Substitutions in an antibody Fv modelled against potato multicystatin

The starting design was an antibody Fv that sat against a cystatin domain of multicystatin from Solanum tuberosum, using loops from both its heavy chain (HC) and its light chain (LC). All structures here were predicted, and every effect on binding was judged from a computer's assessment of the modelled interface, without measurement.

Target sequence: KTGGIINVPNPNSPEFQDLARFAVQDYNNTQNAHLEFVENLNVKEQLVSGMMYYITLAATDAGNKKEYEAKIWVKEWEDFKKVIDFKLVGNDSAK

Starting design: VH: EVQLVESGPALVKPTQTLTLTCSFSGFSLDTVRILVSWIRQPPGKALEWLALIEVGEGQNYITYSSSLKTRLTISKDTSKSQVVLTMTNMDPVDTATYYCARRVLTPLKTYLYFDLWGRGTLVTVSS VL: QPVLTQPPSASGTPGQRVTISCSGSSSNIGRYSVSWYQQVPGTAPKLLIYGNNKRPSGVPDRFSGSKSATSASLAISGLQSEDEADYYCAASDGDDEFDVVFGGGTKLTVL

In silico complex, binder last:
Amino acid sequence: KTGGIINVPNPNSPEFQDLARFAVQDYNNTQNAHLEFVENLNVKEQLVSGMMYYITLAATDAGNKKEYEAKIWVKEWEDFKKVIDFKLVGNDSAK
Amino acid sequence: EVQLVESGPALVKPTQTLTLTCSFSGFSLDTVRILVSWIRQPPGKALEWLALIEVGEGQNYITYSSSLKTRLTISKDTSKSQVVLTMTNMDPVDTATYYCARRVLTPLKTYLYFDLWGRGTLVTVSS
Amino acid sequence: QPVLTQPPSASGTPGQRVTISCSGSSSNIGRYSVSWYQQVPGTAPKLLIYGNNKRPSGVPDRFSGSKSATSASLAISGLQSEDEADYYCAASDGDDEFDVVFGGGTKLTVL
């Protein structure tokens, strides 16, 4: 059971910036990386059990601005969020 | 102006299949996720939720009341701005006013609540 | 049998405060948010409260909601004659947040 993937009209609202920072911090912790969040470029959402968010974001890596794609599963009634995937964009044609 | 209007037969005989249509207007399907549910209310009794469908482009999220799922089918025709409920093997106990209702999701919250209701349509099941 | 239990009736006098309870379990109110609906006889239900305690636009602040553990409460202060109606609580139940259950309803009489 999955819904359609829909663009979010305000990808840089405080709520979505906080979600993106969560994903960046999770990546930094699990990969021993030092990305610094800059901004969201796009946010998409998909109804699942809860919501799946697909965030295209910019972050700096050692001063170099790069684009990443994060997939985050949120179930707000459990205060649950989990980064499902986090990857660099632009060197891989697969979506 | 956002509206939901139910239509269907006022009288159904036992064992027949009921088909109800919810026509909706006044909101865009391109930029807003919309969920439509059917809810019924037997005369003088409580509300009972029946089914839910996502009304938008792409994959359909659909779910049914666990007690009635074998009798229910919900579908949509987005080009006509309609949701259709089919309920098989009708019985006099299924006599009720049938409502369609809308839910609109807010960012990062998936509260389930019915913010807009149709006026309802009474379906009587009698031989 | 409704999954959420409400008293079948309640009453109050104009200007008074009345509360309507909604008793559930860990699989519904204990896990998911509560909404409340007002139904004037002969009309469709109208949303009063969502997200346990939030009012949609157009609902006066004399209507308030609360939730504690597996129970919820609707409070109506400054009771008015037009508040005479049936009131229903609702919440999701079980593992699917879209599987909704309603309370049995409370008929409120304004004396």
């Amino acid at each position: 059971k999955t819904g359609g993937i829909i663009n979010v009209p305000n990808p840089n609202s405080p709520e979505f910036q906080d979600l993106a920072r969560f994903a960046v911090q999770d990546y930094n912790n699990t990969q021993n990386a030092h990305l610094e969040f800059v901004e969201n470029l796009n946010v998409k959402e998909q109804l699942v059990s809860g919501m799946m968010y697909y965030i295209t974001l910019a972050a700096t890596d050692a001063g170099n601005k790069k684009e990443y794609e994060a997939k985050i599963w949120v179930k707000e009634w459990e205060d649950f969020k989990k980064v499902i995937d986090f990857k660099l964009v632009g060197n891989d044609s697969a979506k | 102006e956002v509206q939901l209007v139910e239509s269907g037969p006022a009288l159904v005989k036992p064992t027949q299949t009921l088909t109800l249509t919810c026509s909706f207007s006044g909101f865009s399907l391109d930029t807003v996720r919309i969920l439509v549910s059917w809810i019924r209310q037997p005369p003088g009794k409580a509300l009972e939720w029946l089914a839910l469908i996502e009304v938008g482009e792409g994959q359909n999220y659909i779910t049914y009341s666990s007690s009635l799922k074998t009798r229910l089918t919900i579908s949509k025709d987005t080009s006509k701005s309609q949701v259709v409920l089919t309920m098989t093997n009708m019985d006099p106990v299924d006599t009720a006013t049938y409502y369609c209702a809308r839910r609109v999701l807010t960012p990062l919250k998936t509260y389930l609540y019915f913010d807009l209701w149709g006026r309802g349509t009474l379906v009587t099941v009698s031989s | 049998q409704p999954v959420l239990t409400q008293p079948p009736s309640a009453s109050g006098t104009p200007g008074q405060r009345v509360t309507i309870s909604c008793s559930g379990s860990s699989s519904n109110i204990g896990r998911y948010s509560v909404s409340w609906y007002q139904q004037v006889p002969g009309t469709a239900p109208k949303l009063l409260i969502y997200g346990n305690n939030k009012r949609p636009s157009g609902v006066p602040d004399r209507f308030s909601g609360s939730k504690s553990a597996t129970s919820a409460s609707l409070a109506i202060s400054g009771l008015q004659s037009e508040d005479e109606a049936d009131y229903y609580c609702a919440a999701s139940d079980g593992d699917d947040e879209f599987d909704v259950v309603f309370g049995g309803g409370t008929k409120l009489t304004v004396l």

Binder residues are labelled HC or LC and numbered sequentially along each chain, without an antibody numbering scheme. Residues with no chain label belong to the target.

CDR-H1 and CDR-H2 lay along the target's N-terminal segment and the strand bearing Glu45 and Leu47. CDR-H3 reached helical Glu15 and Phe16, along with Tyr53 and Glu76. The light chain covered Trp77 and the stretch from Leu47 to Gly50. Each step was compared with the reference, the best design up to that point, which at first was the starting design.

Step 1 combined LC p.Tyr32Lys + p.Asp96Pro + p.Phe98Leu. LC Tyr32 had rested against Trp77 and LC Phe98 against Leu47, while LC Asp96 had no steady partner. The result was a large predicted loss, and the variant could not be placed reliably on the target. Removing two aromatic rings while constraining CDR-L3 with proline may have been too disruptive, but no single substitution could be blamed.

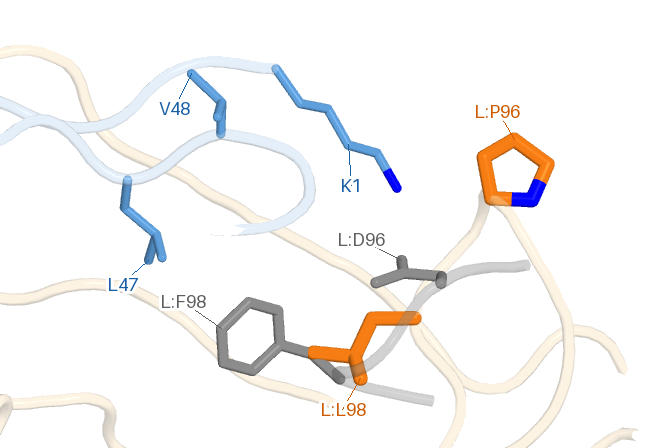
LC p.Asp96Pro + p.Phe98Leu laid onto the earlier pose near Lys1, Leu47 and Val48, with old side chains gray, new ones orange and target residues blue. Only one of the repeated predictions is pictured each time, with dashes for its possible hydrogen bonds; the text goes by what most predictions agree on, which may be fewer bonds.

Step 2 made HC p.Thr110Leu + LC p.Asp95Gly + LC p.Asp96Phe. HC Thr110 had hydrogen-bonded to Glu76 through both backbone and side chain, LC Asp95 had grazed Ser49, and LC Asp96 had no lasting contact. The variant was expected to be a weaker binder. HC Leu110 leaned on Gly50 and Trp77, and neither new LC residue engaged the target. HC Lys109 gained a salt bridge to Glu76, while HC Arg33 left Leu47. Losing the threonine's hydrogen bonds was one plausible cause.

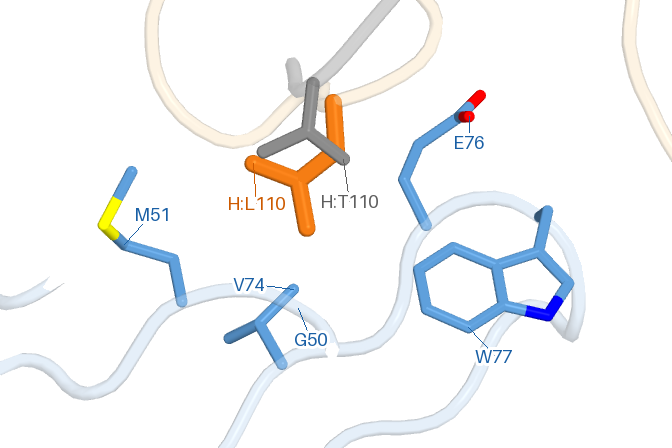
HC p.Thr110Leu with Gly50, Met51, Val74, Glu76 and Trp77.

Step 3 tried HC p.Gln59His in CDR-H2, where the glutamine had only brushed Gly4. A predicted loss followed, with no dependable pose. So faint an original contact did not explain the result, though a rigid ring may have fitted poorly beside the target's backbone.

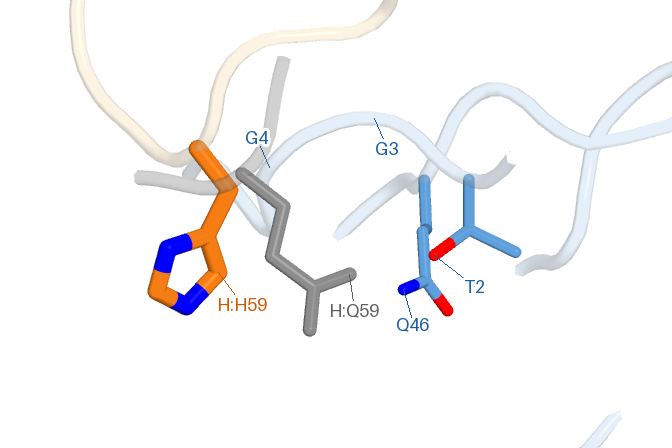
HC p.Gln59His with Thr2, Gly3, Gly4 and Gln46.

Step 4 was HC p.Arg33Lys in CDR-H1. The arginine had formed a salt bridge with Glu45, hydrogen-bonded to the backbones of Gly4 and Glu45, and lain against Ile6 and Leu47. Predicted binding was about the same, so the reference stayed. Lysine kept the Gly4 bond and touched Ile6 and Glu45 without a salt bridge, suggesting that the charge pair had contributed little.

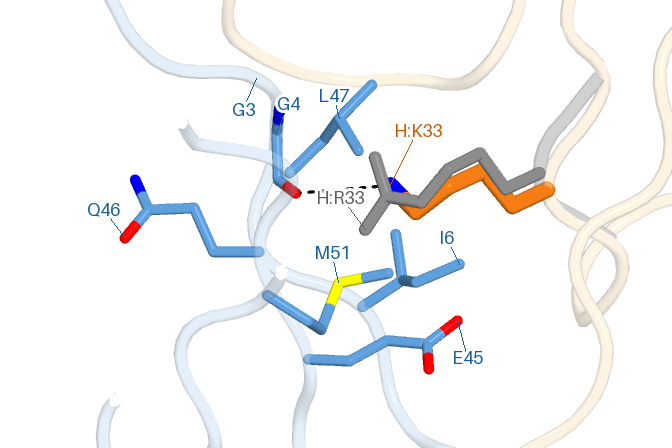
HC p.Arg33Lys with Gly4, Ile6, Glu45 and Leu47.

Step 5 replaced the same arginine, between Ile6 and Glu45, by HC p.Arg33Tyr. Again there was no clear predicted gain or loss. Tyrosine hydrogen-bonded to the backbones of Gly4 and Leu47 and spread across Ile6, Glu45, Gln46, Leu47 and Met51. The site evidently accepted a neutral ring, but broader contact alone brought no advantage.

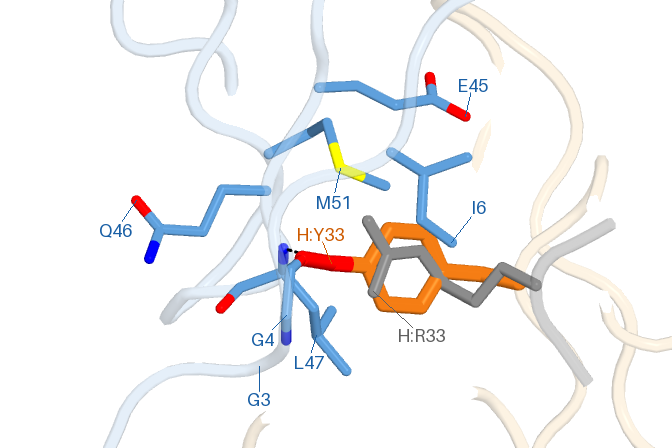
HC p.Arg33Tyr with Gly4, Ile6, Glu45, Gln46, Leu47 and Met51.

Step 6 introduced HC p.Leu108Thr in CDR-H3. The leucine had nestled among Glu15, Phe16 and Tyr53, with its backbone hydrogen-bonded to Tyr53. This variant was expected to be a weaker binder, and its position on the target was uncertain. The shorter, more polar threonine probably could not cover that aromatic patch.

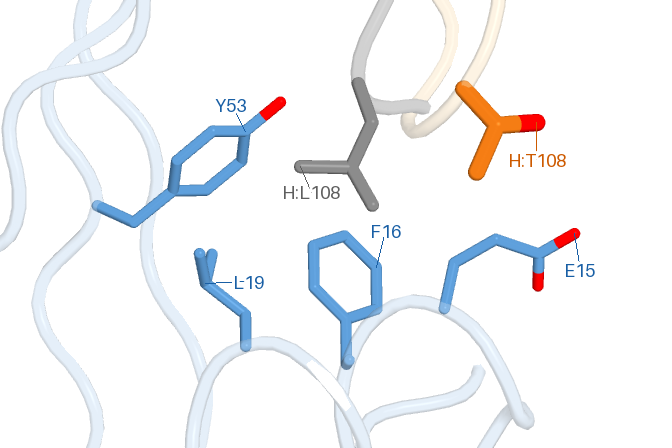
HC p.Leu108Thr with Glu15, Phe16, Leu19 and Tyr53.

Step 7 made HC p.Arg33His, changing the arginine that paired with Glu45 and bonded to Gly4. It gave a predicted gain and became the reference. Histidine sat against Ile6, Glu45 and Met51 and hydrogen-bonded to Glu45. Since lysine and tyrosine had only matched arginine, the benefit may have come from a compact ring able to meet the glutamate at short range.

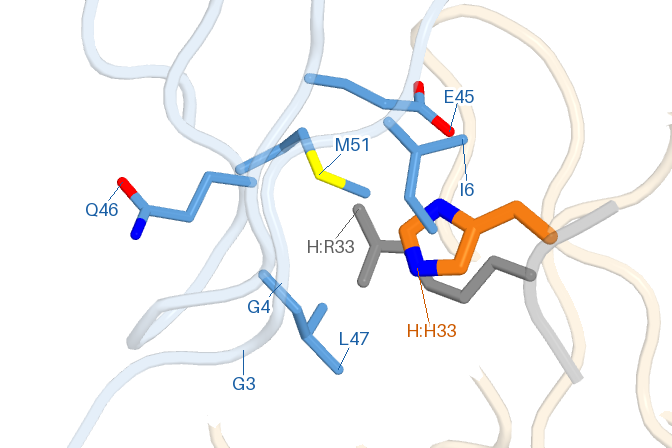
HC p.Arg33His with Ile6, Glu45, Leu47 and Met51.

Step 8 tested LC p.Arg31Asn in CDR-L1, where the arginine now made only glancing contact with Trp77 and Glu78. The outcome was a predicted loss. Asparagine still skimmed Trp77, and HC Glu54 picked up Leu47. A positive charge may have been useful near acidic Glu76 and Glu78, although no salt bridge from this position supported that idea.

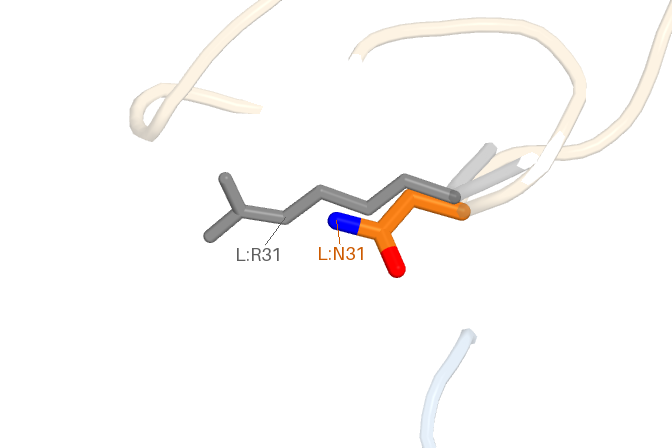
LC p.Arg31Asn, with the old binder laid onto the new pose and no target residue close enough to draw.

Step 9 was LC p.Tyr32Ile, at the tyrosine resting on Trp77. The variant was expected to be a stronger binder and took over as the reference. Isoleucine kept that contact, and HC Thr110 now reached Trp77 too. A compact, branched side chain may have let the tryptophan settle more snugly between the two chains.

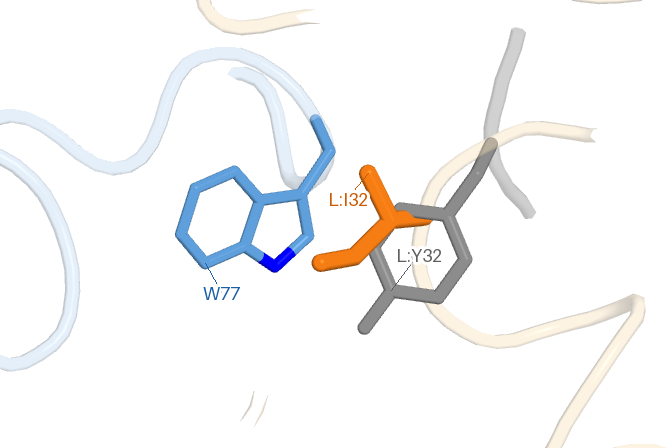
LC p.Tyr32Ile with Trp77.

Step 10 joined HC p.Asn60Leu + HC p.Tyr111Ser + LC p.Asp96Pro. HC Asn60 had lightly touched Thr2, and HC Tyr111 had been at the edge of Glu76. In this reference, LC Asp96 formed a salt bridge with Lys1. The predicted loss was large, and no trustworthy pose emerged. Proline could not keep the salt bridge and had also featured in step 1, which made it a suspect, but it was never tested alone.

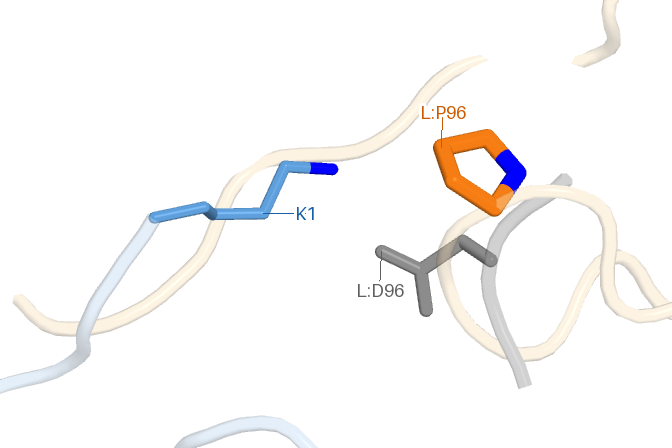
LC p.Asp96Pro laid onto the earlier pose beside Lys1.

Step 11 brought together HC p.Tyr111Pro + LC p.Arg31Lys + LC p.Phe98Tyr. HC Tyr111 and LC Arg31 had just grazed Glu76 and Trp77, respectively, while LC Phe98 lay on Leu47. Together they yielded a predicted gain, and all three were carried into the new reference.

LC Tyr98 kept Leu47 and added hydrogen bonds to the backbones of Val48 and Gly50. LC Lys31 stayed peripheral, and HC Pro111 had no steady contact. CDR-H3 also adjusted: HC Pro107 gained Glu15 and HC Lys109 formed a salt bridge with Glu76, while HC Leu105, HC Leu108 and HC Thr110 let go of Leu47, Phe16 and Trp77, respectively. Either the new bonds or a proline-shaped loop could have helped, so the credit belonged to the group.

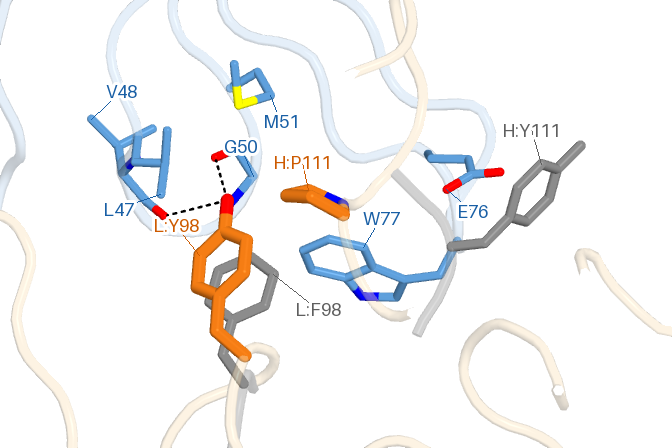
LC p.Phe98Tyr + HC p.Tyr111Pro with Leu47, Val48, Gly50, Glu76 and Trp77.

Step 12 applied HC p.Glu57Leu + HC p.Leu105Met + LC p.Asp96Tyr. HC Glu57 had skirted Gly4, Ile5 and Ile6, HC Leu105 had brushed Glu45, and LC Asp96 had paired with Lys1. A much weaker binder was expected. The pose shifted, with LC Tyr96 against Thr2, Leu47 and Val48, HC Leu57 just reaching Asn7, and HC Met105 still marginal. Hydrophobic contacts appeared elsewhere, but HC Glu54 left Gly3 and HC Gln59 lost the hydrogen bonds it had by then formed with Thr2 and Gly4. The new packing apparently could not replace this hold on the N-terminal segment.

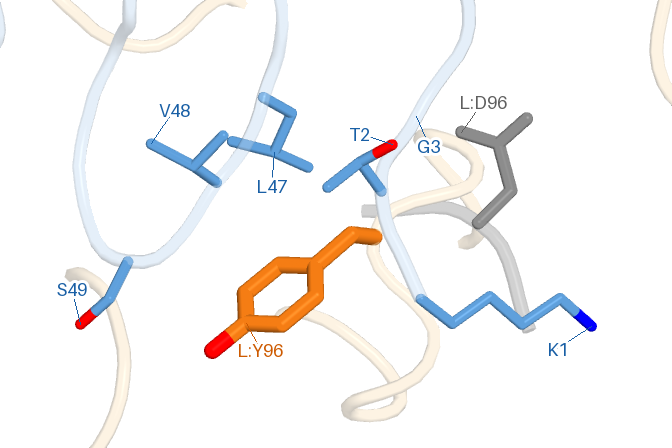
LC p.Asp96Tyr near Lys1, Thr2, Leu47 and Val48, with the old binder laid onto the new pose.

Step 13 made HC p.Thr110Asn on its own, at the threonine hydrogen-bonded to Glu76. It produced a predicted loss. Asparagine only loosely approached Gly50, Glu76 and Trp77. LC Glu97 gained a bond to Ser49, but HC Pro107 left Glu15 and the HC Lys109 salt bridge disappeared. Neither leucine nor polar asparagine had kept the Glu76 bonds, suggesting that the placement of threonine's hydroxyl mattered.

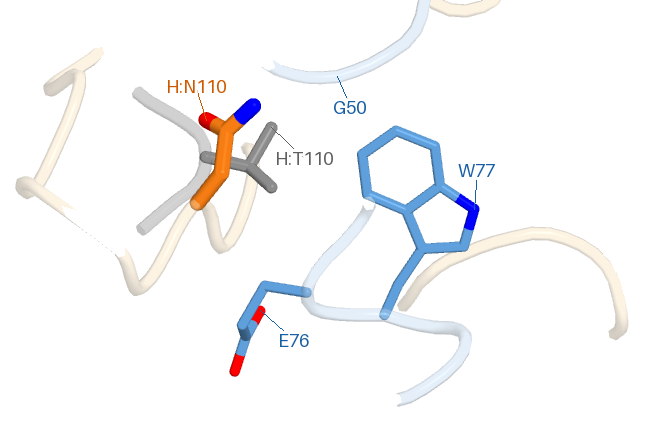
HC p.Thr110Asn with Gly50, Glu76 and Trp77.

Step 14 was LC p.Ser33Gly, at a CDR-L1 serine with no consistent target contact. The variant was expected to be a weaker binder. Glycine made no steady contact either, while HC Leu108 regained Phe16 and LC Glu97 bonded to Ser49. The contacts did not explain the loss, though glycine may have loosened the loop beside LC Ile32.

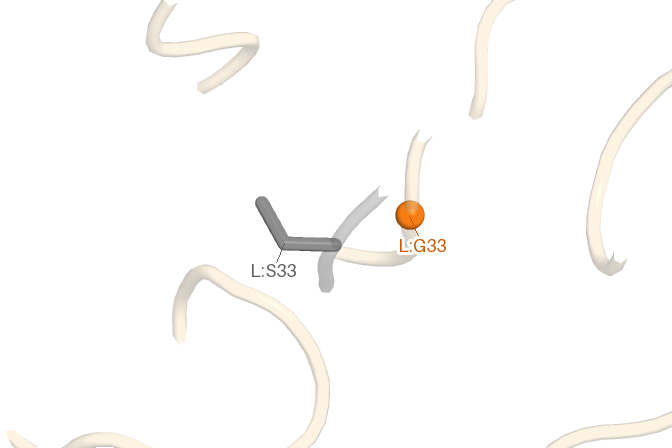
LC p.Ser33Gly, with no target residue close enough to draw.

Step 15 tried HC p.Tyr61Val in CDR-H2, where the ring had spanned Lys1, Thr2, Gly3 and Leu47. A large predicted loss resulted. Valine scarcely reached Thr2 and Gly3, and HC Glu54, HC Gln59 and framework HC Ile62 lost contacts with Gly3, Thr2 and Lys1, respectively. New CDR-H3 contacts with Val74 and Trp77 did not compensate. The broad ring had probably supported the N-terminal segment so that its neighbours could bond to it.

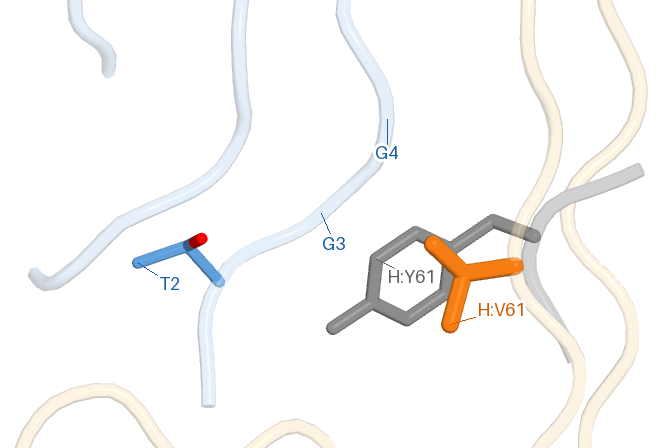
HC p.Tyr61Val near Thr2, Gly3 and Gly4, with the old binder laid onto the new pose.

Step 16 introduced LC p.Ile32Met at the isoleucine facing Trp77. This variant was expected to be a far weaker binder. Methionine still lay against Trp77 and HC Glu54 gained Leu47, but the HC Gln59 bond to Thr2, the HC Ile62 bond to Lys1 and the HC Lys109 salt bridge were lost. Tyrosine, isoleucine and methionine all touched the tryptophan, so shape probably separated them, with flexible methionine perhaps seating the Fv less precisely.

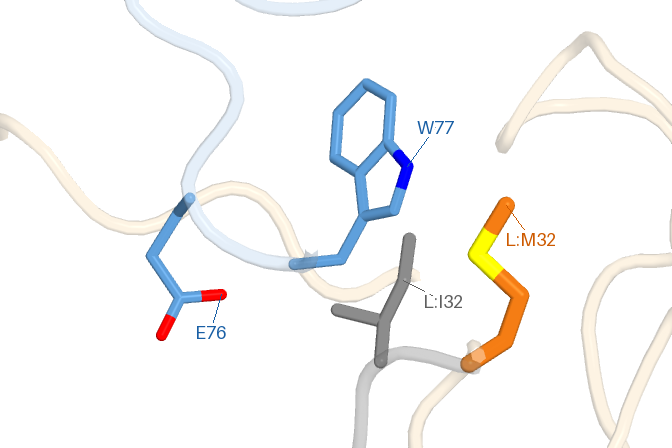
LC p.Ile32Met with Glu76 and Trp77.

Step 17 tested LC p.Tyr98Leu, replacing the residue that covered Leu47 and bonded to the Val48 and Gly50 backbones. Predicted binding was essentially unchanged, and the tyrosine was retained. Leucine kept the Leu47 contact without those bonds, and HC Gln59 gained contact with Gly3. Hydrophobic cover therefore seemed sufficient here. This cast doubt on the tyrosine's hydroxyl as the source of the gain in step 11, and on leucine as the cause of the loss in step 1.

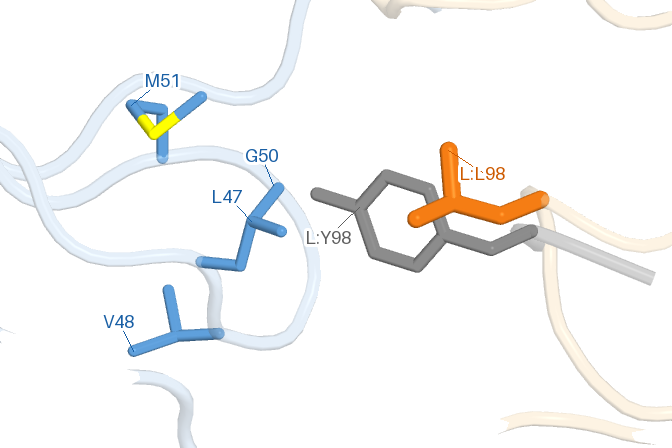
LC p.Tyr98Leu with Leu47, Val48, Gly50 and Met51.

Step 18 made LC p.Glu97Ser in CDR-L3. The glutamate had lain against Ser49 and Trp77 and hydrogen-bonded to the Gly50 backbone. The predicted loss was large. Serine bonded to the Val48 backbone instead, and CDR-H3 gained contacts with Leu19, Met51 and Trp77. However, HC Tyr61 left Thr2 and Leu47, and HC Gln59 lost its Thr2 bond. Serine was probably too short to bridge the target's loop and Trp77, allowing the interface to rearrange.

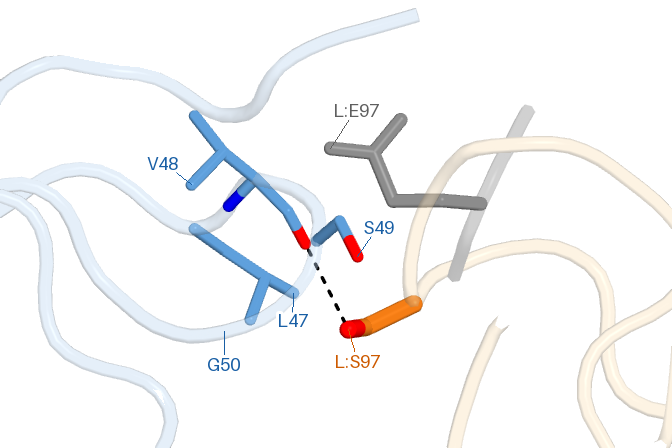
LC p.Glu97Ser near Leu47, Val48, Ser49 and Gly50, with the old binder laid onto the new pose.

The best design overall was the reference from step 11, carrying HC p.Arg33His + p.Tyr111Pro and LC p.Arg31Lys + p.Tyr32Ile + p.Phe98Tyr. Its interface was modelled with confidence, and it was expected to be a much stronger binder than the starting design.

Final design: VH: EVQLVESGPALVKPTQTLTLTCSFSGFSLDTVHILVSWIRQPPGKALEWLALIEVGEGQNYITYSSSLKTRLTISKDTSKSQVVLTMTNMDPVDTATYYCARRVLTPLKTPLYFDLWGRGTLVTVSS VL: QPVLTQPPSASGTPGQRVTISCSGSSSNIGKISVSWYQQVPGTAPKLLIYGNNKRPSGVPDRFSGSKSATSASLAISGLQSEDEADYYCAASDGDDEYDVVFGGGTKLTVL

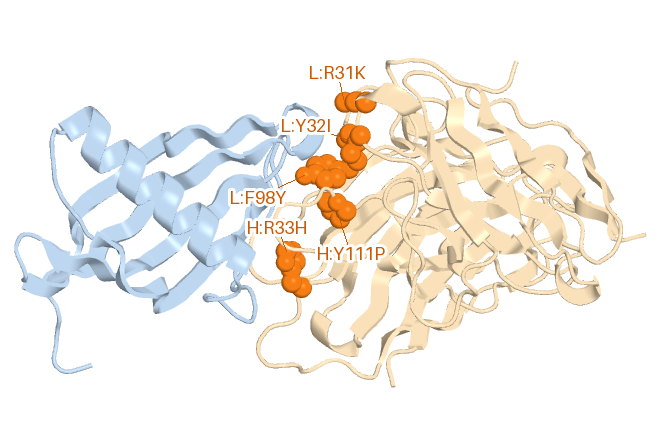
The whole final complex, with the target pale blue, the binder pale orange and the side chains that differ from the start as orange spheres.

Along the target's N-terminal segment, the predictions favored a broad aromatic ring at HC 61, flanked by the hydrogen-bonding HC Glu54 and HC Gln59. Beside Ile6 and Glu45, they preferred a compact polar histidine at HC 33 to longer or larger residues. In CDR-H3, they favored hydrophobic HC Leu108 against Tyr53 and the helix, and the hydroxyl of HC Thr110 on Glu76, with HC Lys109 as a nearby charge partner.

On the light chain, the predictions favored branched isoleucine at LC 32 against Trp77 and the reach of glutamate at LC 97 toward Gly50. LC 98 accepted either aromatic or aliphatic cover for Leu47. Weaker evidence supported a positive residue at LC 31 and aspartate at LC 96 facing Lys1, the latter having been changed only in combinations.

The changes to avoid, by these predictions, were shortening HC Tyr61, HC Leu108 or LC Glu97, replacing HC Thr110 or HC Gln59, and putting methionine at LC 32 or glycine at LC 33. Added hydrophobic contacts did not make up for a looser hold on the N-terminal segment or on Glu76.